Interviewer: The target is TATA-box-binding protein: MRIREPKTTALIFASGKMVVTGAKSEDDVKLASRKYTRVLQKLGFNTKFTEFKTQNIVASCDIKFPVRLEGLANRHHMFSSYESELFPGLIYCMMKPKVVLLIFVSGKLVLTGAKVREELYQAFELIYPVLSDFRKT

The starting nanobody is: QVQLQESGGGLVQAGGSLRLSCAVSGITSDDYWVYWYRQAPGKQRELVAIIYPADITVYADSAKGRFTISRDNTKNTVYLQMDNLKPEDTAVYYCNAKLLSNRYWGQGTQVTVSS

Predicted starting complex, target first:
Amino acid sequence: MRIREPKTTALIFASGKMVVTGAKSEDDVKLASRKYTRVLQKLGFNTKFTEFKTQNIVASCDIKFPVRLEGLANRHHMFSSYESELFPGLIYCMMKPKVVLLIFVSGKLVLTGAKVREELYQAFELIYPVLSDFRKT
Amino acid sequence: QVQLQESGGGLVQAGGSLRLSCAVSGITSDDYWVYWYRQAPGKQRELVAIIYPADITVYADSAKGRFTISRDNTKNTVYLQMDNLKPEDTAVYYCNAKLLSNRYWGQGTQVTVSS
């Protein structure tokens, strides 16, 4: 499994909101956000540390076997959306951890929406037995 | 009690734009998904667009490049921005919210595109 961990970047909007991207953990996001807020305040900008938003951590991997997406969607209908006319993959919205998985017939996966790396590992551990149950033979 | 209310429909000339709104009440989380469907007279209901958690969106081919689904969690409202409208877009538009195994429907809003 390959996980992309981009560097931390701060986007500052005219509204005074700050978005920090590329953090490896929620604590790193908080630290970076406070650092940028203090620098702006010292420069005389009227900004406060009132909102802090962790950007997505995205991972992709290949489980090396094809998956029966219709069967998966039927058994896990509470979390699955498979509208093949709109999108070729199954969209699996895991609630705990809160991660969205894009699952393709080929066995390729994209995991997104995680705020910390551990959520990606946990989501993969939870989905792998499900994918194995729907392996195409 | 979960309720969905569509608004923003109306009469518009071809090439024009409308923004539909789906106000969702009775759900306190942001874990629900929202579907926009439409149904023209004498036709089957068809899926137009979906927005999932983490703002993942998908579109039917008829909507790609012209329609944009979006969400404002502070207002608990989902929007369908419809641009470059065509007479074949004339339909009743419905929003549908899914939370786990439950689905909730609005009453629909009429969109009429004149040539």
């Amino acid at each position: 499994m390959r996980i992309r961990e981009p560097k931390t970047t701060a986007l500052i909007f005219a509204s005074g909101k700050m978005v920090v991207t590329g953090a490896k953990s929620e604590d790193d996001v908080k630290l970076a956000s406070r650092k940028y807020t203090r620098v702006l305040q010292k420069l005389g900008f009227n900004t406060k540390f009132t909102e802090f938003k962790t950007q997505n951590i995205v991972a992709s991997c290949d489980i090396k076997f094809p998956v029966r997406l219709e069967g998966l969607a039927n058994r896990h209908h509470m979390f699955s959306s498979y509208e093949s006319e709109l999108f070729p993959g199954l969209i699996y919205c895991m609630m705990k951890p809160k991660v969205v998985l894009l699952i393709f017939v080929s066995g390729k996966l994209v995991l997104t929406g995680a705020k910390v790396r551990e959520e990606l590992y946990q989501a993969f551990e939870l989905i792998y037995p499900v994918l194995s149950d729907f392996r195409k033979t | 009690q979960v309720q969905l209310q569509e608004s923003g429909g109306g009469l518009v000339q071809a090439g024009g734009s409308l923004r539909l709104s789906c106000a969702v009440s009775g759900i306190t989380s942001d874990d629900y998904w929202v579907y926009w469907y439409r149904q023209a007279p004498g036709k089957q209901r068809e899926l137009v667009a979906i927005i999932y958690p983490a703002d993942i969106t998908v579109y039917a081919d008829s909507a790609k490049g012209r329609f944009t689904i979006s969400r404002d969690n502070t207002k608990n409202t989902v929007y369908l921005q419809m641009d470059n409208l065509k007479p074949e877009d004339t339909a009743v538009y419905y929003c549908n919210a899914k939370l786990l195994s439950n689905r909730y429907w609005g009453q629909g809003t009429q969109v009429t595109v004149s040539s």

Nothing here is measured; every structure and every effect on binding is a model's prediction.

Numbering each chain sequentially, take binder mutations Y35R and I50T: good idea or bad idea?

Designer: Bad idea; predicted binding drops sharply. R35 in CDR1 gains a hydrogen bond to target S81 and a salt bridge with target E83. But T50 in CDR2 gives up isoleucine's contact with target L86, and binder L47 loses target E83. The new polar bonds may not repay the lost packing.

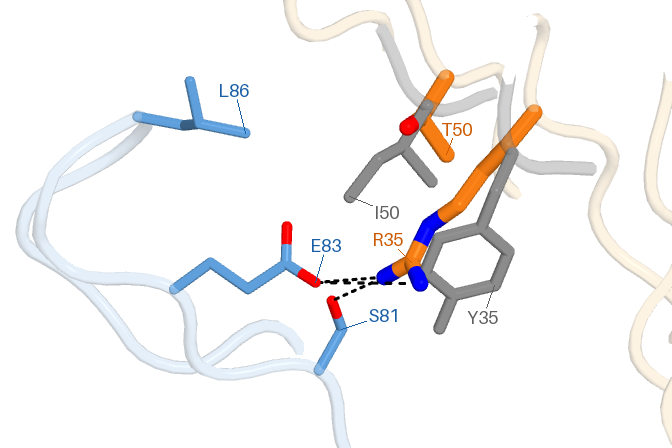
Y35R and I50T, with old side chains gray, new ones orange, and target S81, E83 and L86 blue. The close-ups each come from a single predicted structure, whose polar contacts are dashed; a bond that most other predictions lack is treated as absent in the text.

Interviewer: Describe the binding consequence of Y52S with S101R.

Designer: Decline, as predicted. Y52 in CDR2 hydrogen-bonds to target S81 and rests against target I91 and C93, whereas serine only grazes C93. R101 in CDR3 gains a hydrogen bond to target H77, but despite other gains, binder D30 and D31 lose their salt bridges with target K98. Either mutation could be responsible.

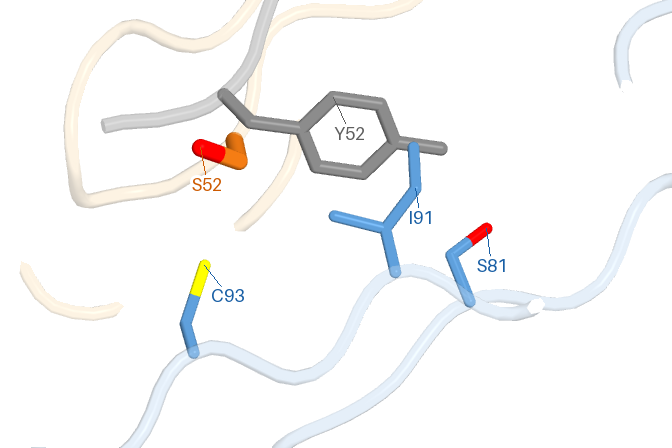
Y52S beside target S81, I91 and C93.

Interviewer: True or false: the T57A variant binds less tightly than the reference, still our starting design.

Designer: False; it is predicted to bind more tightly and becomes the reference. Neither threonine nor alanine at this CDR2 position keeps a steady hold on the target, so the contacts don't explain the gain.

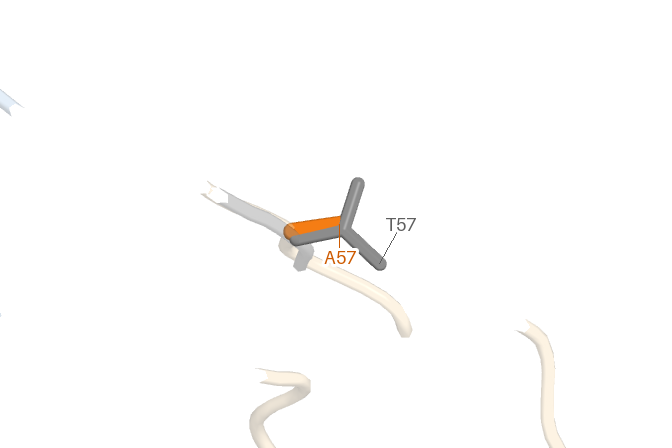
T57A, with no target residue close enough to draw.

Interviewer: What's the effect of adding D30N and L100S?

Designer: Negative, and strongly so in the model. N30 in CDR1 lacks the charge for aspartate's salt bridge with target K98. In CDR3, L100 lies against target M78, F79 and M95, while serine scarcely reaches M78. Binder K98 also loses its bond to that methionine's backbone. Both electrostatic and hydrophobic losses plausibly contribute.

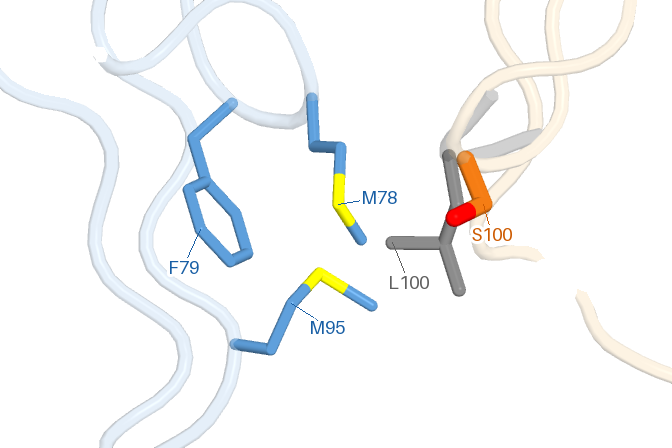
L100S beside target M78, F79 and M95.

Interviewer: D31W: good idea or bad idea for binding?

Designer: Good idea; predicted affinity rises, and W31 joins A57 in the reference. The CDR1 aspartate touches target M95 and forms a salt bridge with target K98. Tryptophan instead spreads across target M94, M95, K98, V99 and V100 and hydrogen-bonds to the M94 backbone. Covering this largely nonpolar patch seems worth more than the charge pair.

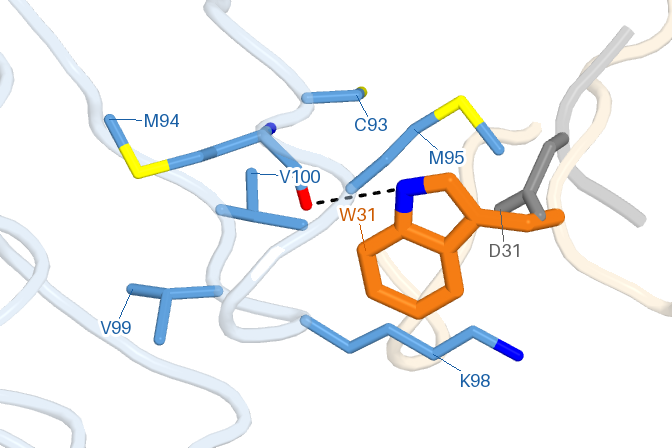
D31W among target M94, M95, K98, V99 and V100.

Interviewer: Give me a verdict on what W31I with L100V does to binding.

Designer: Decline, and the predicted fall is steep. I31 keeps target M95 and K98 but loses the rest of tryptophan's patch, and its side chain cannot donate a hydrogen bond. Binder V100 still meets target M78 and M95. That points toward position 31, although the paired mutations prevent a firm assignment.

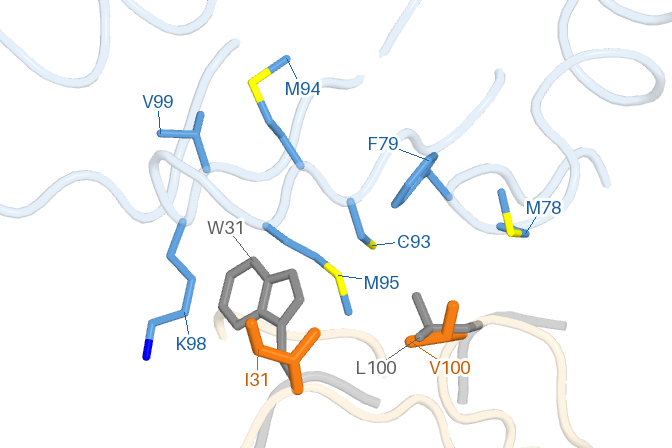
W31I and L100V with target M78, F79, M94, M95 and K98.

Interviewer: True or false: the variant with Y52N and D55V binds less tightly than the reference.

Designer: True, far less tightly by prediction. In the reference, Y52 engages target S81, I91 and C93, while D55, also in CDR2, has no lasting contact. The variant cannot be placed reliably on the target, so its contacts are unknown. Losing the aromatic ring is only a possible cause.

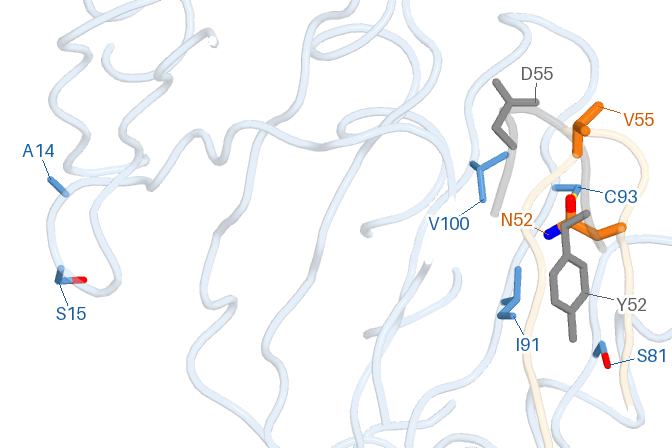
Y52N and D55V with target A14, S15, S81, I91 and C93.

Interviewer: How does V58L affect binding?

Designer: Neutral, in the prediction, so valine stays. Both side chains at this CDR2 position sit against target L86 and F87, although binder A60 loses its contact with L86 in the variant. The extra carbon apparently adds little on this hydrophobic loop.

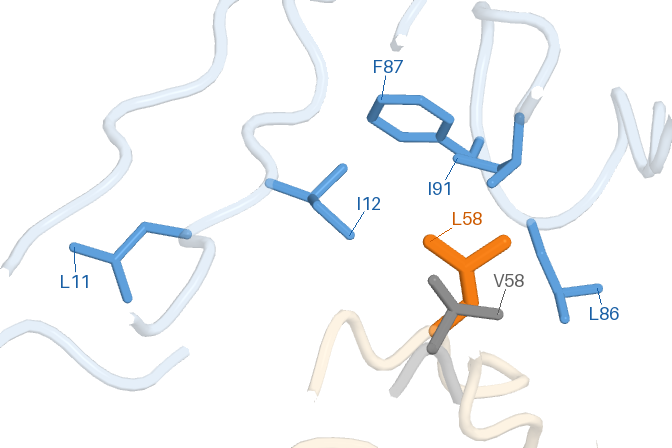
V58L near target L86, F87 and I91.

Interviewer: And D55N, good idea or bad?

Designer: Neither, really. Predicted binding holds steady, and the reference keeps aspartate. Neither residue contacts the target consistently, which suggests this charge matters little.

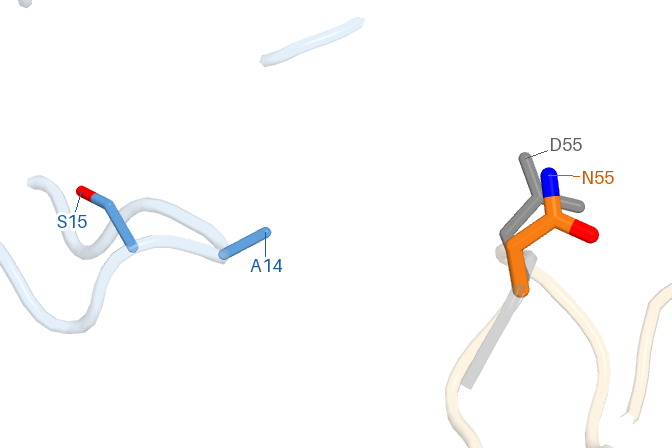
D55N near target A14 and S15.

Interviewer: Describe the binding consequence of I56V.

Designer: None, as modelled, so the reference stands. I56 in CDR2 leans on target F13 and T112, while the shorter valine just brushes target I91, V100, L102 and T112. Isoleucine's closer fit appears dispensable.

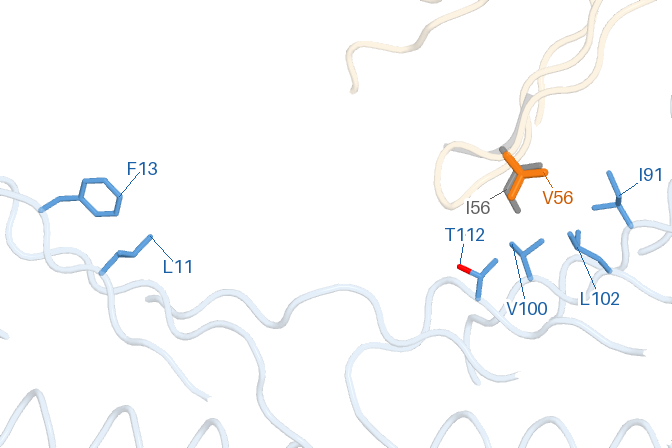
I56V with target F13, I91, V100, L102 and T112.

Interviewer: True or false: the I56N variant binds less tightly than the reference.

Designer: True, it is expected to bind less tightly. Asparagine has no stable target contact. Among several shifts nearby, binder Y52 gains target V100 but loses its hydrogen bond to target S81. Since valine is tolerated, the trouble may be a polar amide in mostly hydrophobic surroundings.

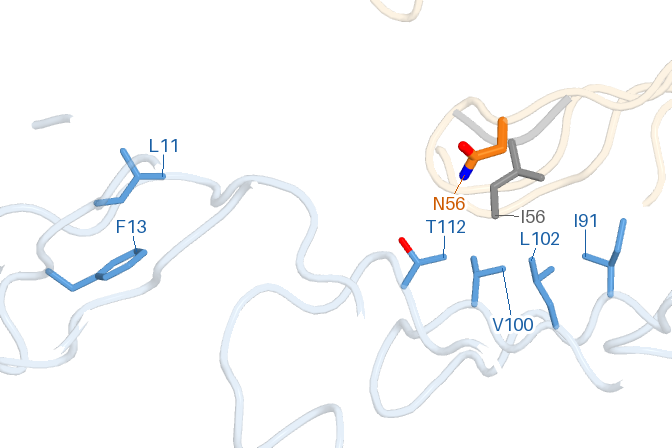
I56N with target F13, I91, V100, L102 and T112.

Interviewer: What's the effect of D55N and I56V together?

Designer: Neutral, by prediction, and the reference is unchanged. Position 55 still has no steady partner, and valine again trades packing against target F13 and T112 for glancing contacts. The pair behaves like either mutation alone.

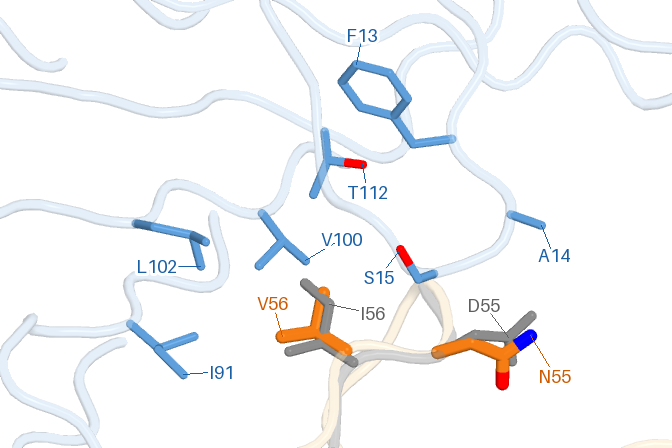
I56V and D55N with target F13, A14, S15 and T112.

Interviewer: W33S with I56V: good idea or bad idea?

Designer: Good idea; computed affinity rises, and both enter the reference. W33 in CDR1 covers target F79, S80, S81 and C93, whereas serine hardly touches C93, and V56 makes only light contacts. However, binder Y35 gains a hydrogen bond to target S81, and binder K98 gains one to the backbone of target S80. Because I56V alone is neutral, W33S appears to drive the gain, at least alongside valine. Removing the bulky ring may let neighboring polar groups reach the target.

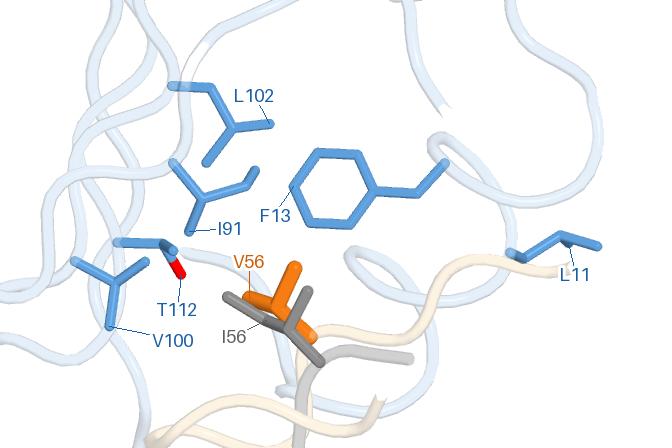
I56V amid target F13, I91, V100 and T112.

Interviewer: Sum up the binding consequence of I50L.

Designer: Decline, a large one in the model. I50 nestles against target E83 and L86; leucine loses L86 and only skims target S81 and E83. The two are equal in size and similarly hydrophobic, so where the side chain branches probably decides the fit.

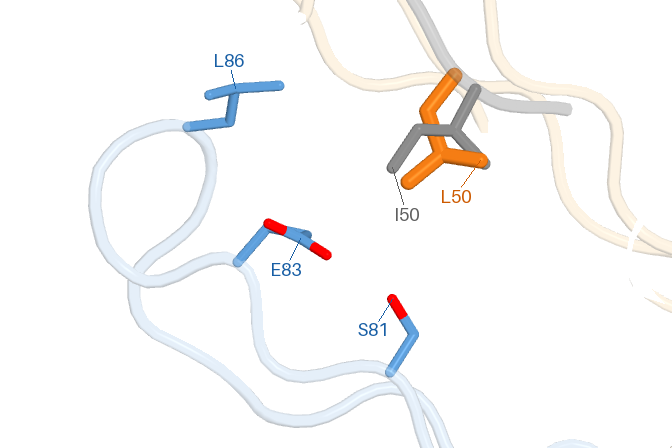
I50L beside target S81, E83 and L86.

Interviewer: True or false: the V56H variant binds less tightly than the reference.

Designer: True, predicted binding weakens. Histidine presses against target F45, F87, I91 and L102, where valine makes only faint contacts, so added contact doesn't explain the result. As with asparagine, placing polar atoms among nonpolar residues may carry a cost.

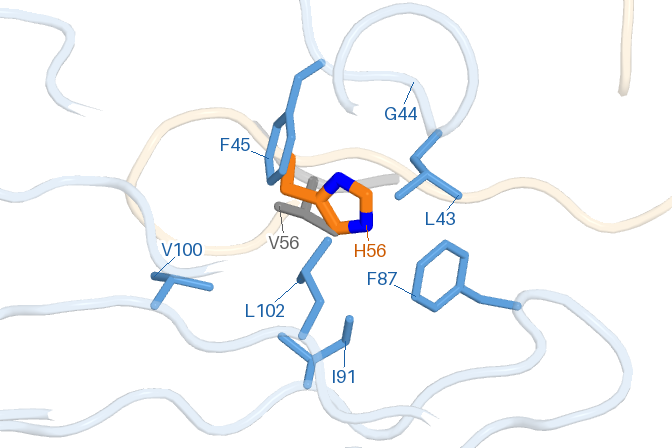
V56H among target F45, F87, I91 and L102.

Interviewer: Which design comes out best overall?

Designer: The one carrying D31W, W33S, I56V and T57A. It is predicted to bind far better than the start, with a confidently modelled interface.

Its sequence is: QVQLQESGGGLVQAGGSLRLSCAVSGITSDWYSVYWYRQAPGKQRELVAIIYPADVAVYADSAKGRFTISRDNTKNTVYLQMDNLKPEDTAVYYCNAKLLSNRYWGQGTQVTVSS

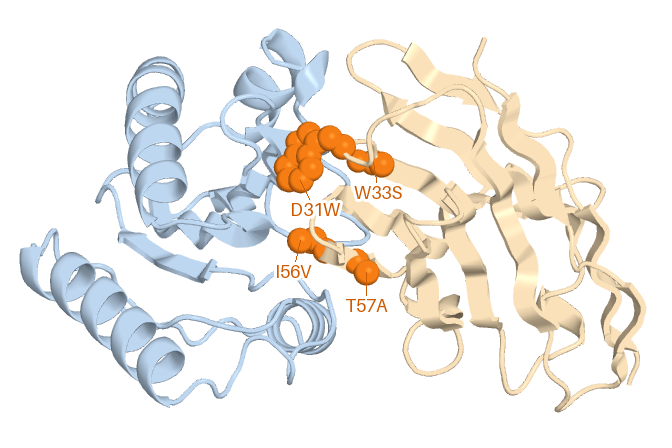
The whole final complex, with the target pale blue, the binder pale orange, and side chains that differ from the start as orange spheres.

Interviewer: So what does this target want from a binder?

Designer: The predictions favor tryptophan at binder position 31, covering target M95, K98, V99 and V100 and bonding to the M94 backbone. They favor isoleucine at 50 against target E83 and L86, with binder L47, V58 and A60 also gathered around that leucine. Binder Y52 supplies a ring for target I91 and C93 and a hydrogen bond to target S81, while binder L100 covers target M78, F79 and M95. Both look worth keeping, though that evidence comes from paired mutations.

Small serine is favored over tryptophan at 33, apparently helping binder Y35 and K98 bond to target S81 and S80. Position 56 suits valine or isoleucine, and alanine is favored at 57 for no evident contact reason. The predictions argue against asparagine or histidine at 56, against even a conservative leucine at 50, and against giving up well-fitted hydrophobic contacts for new charged ones.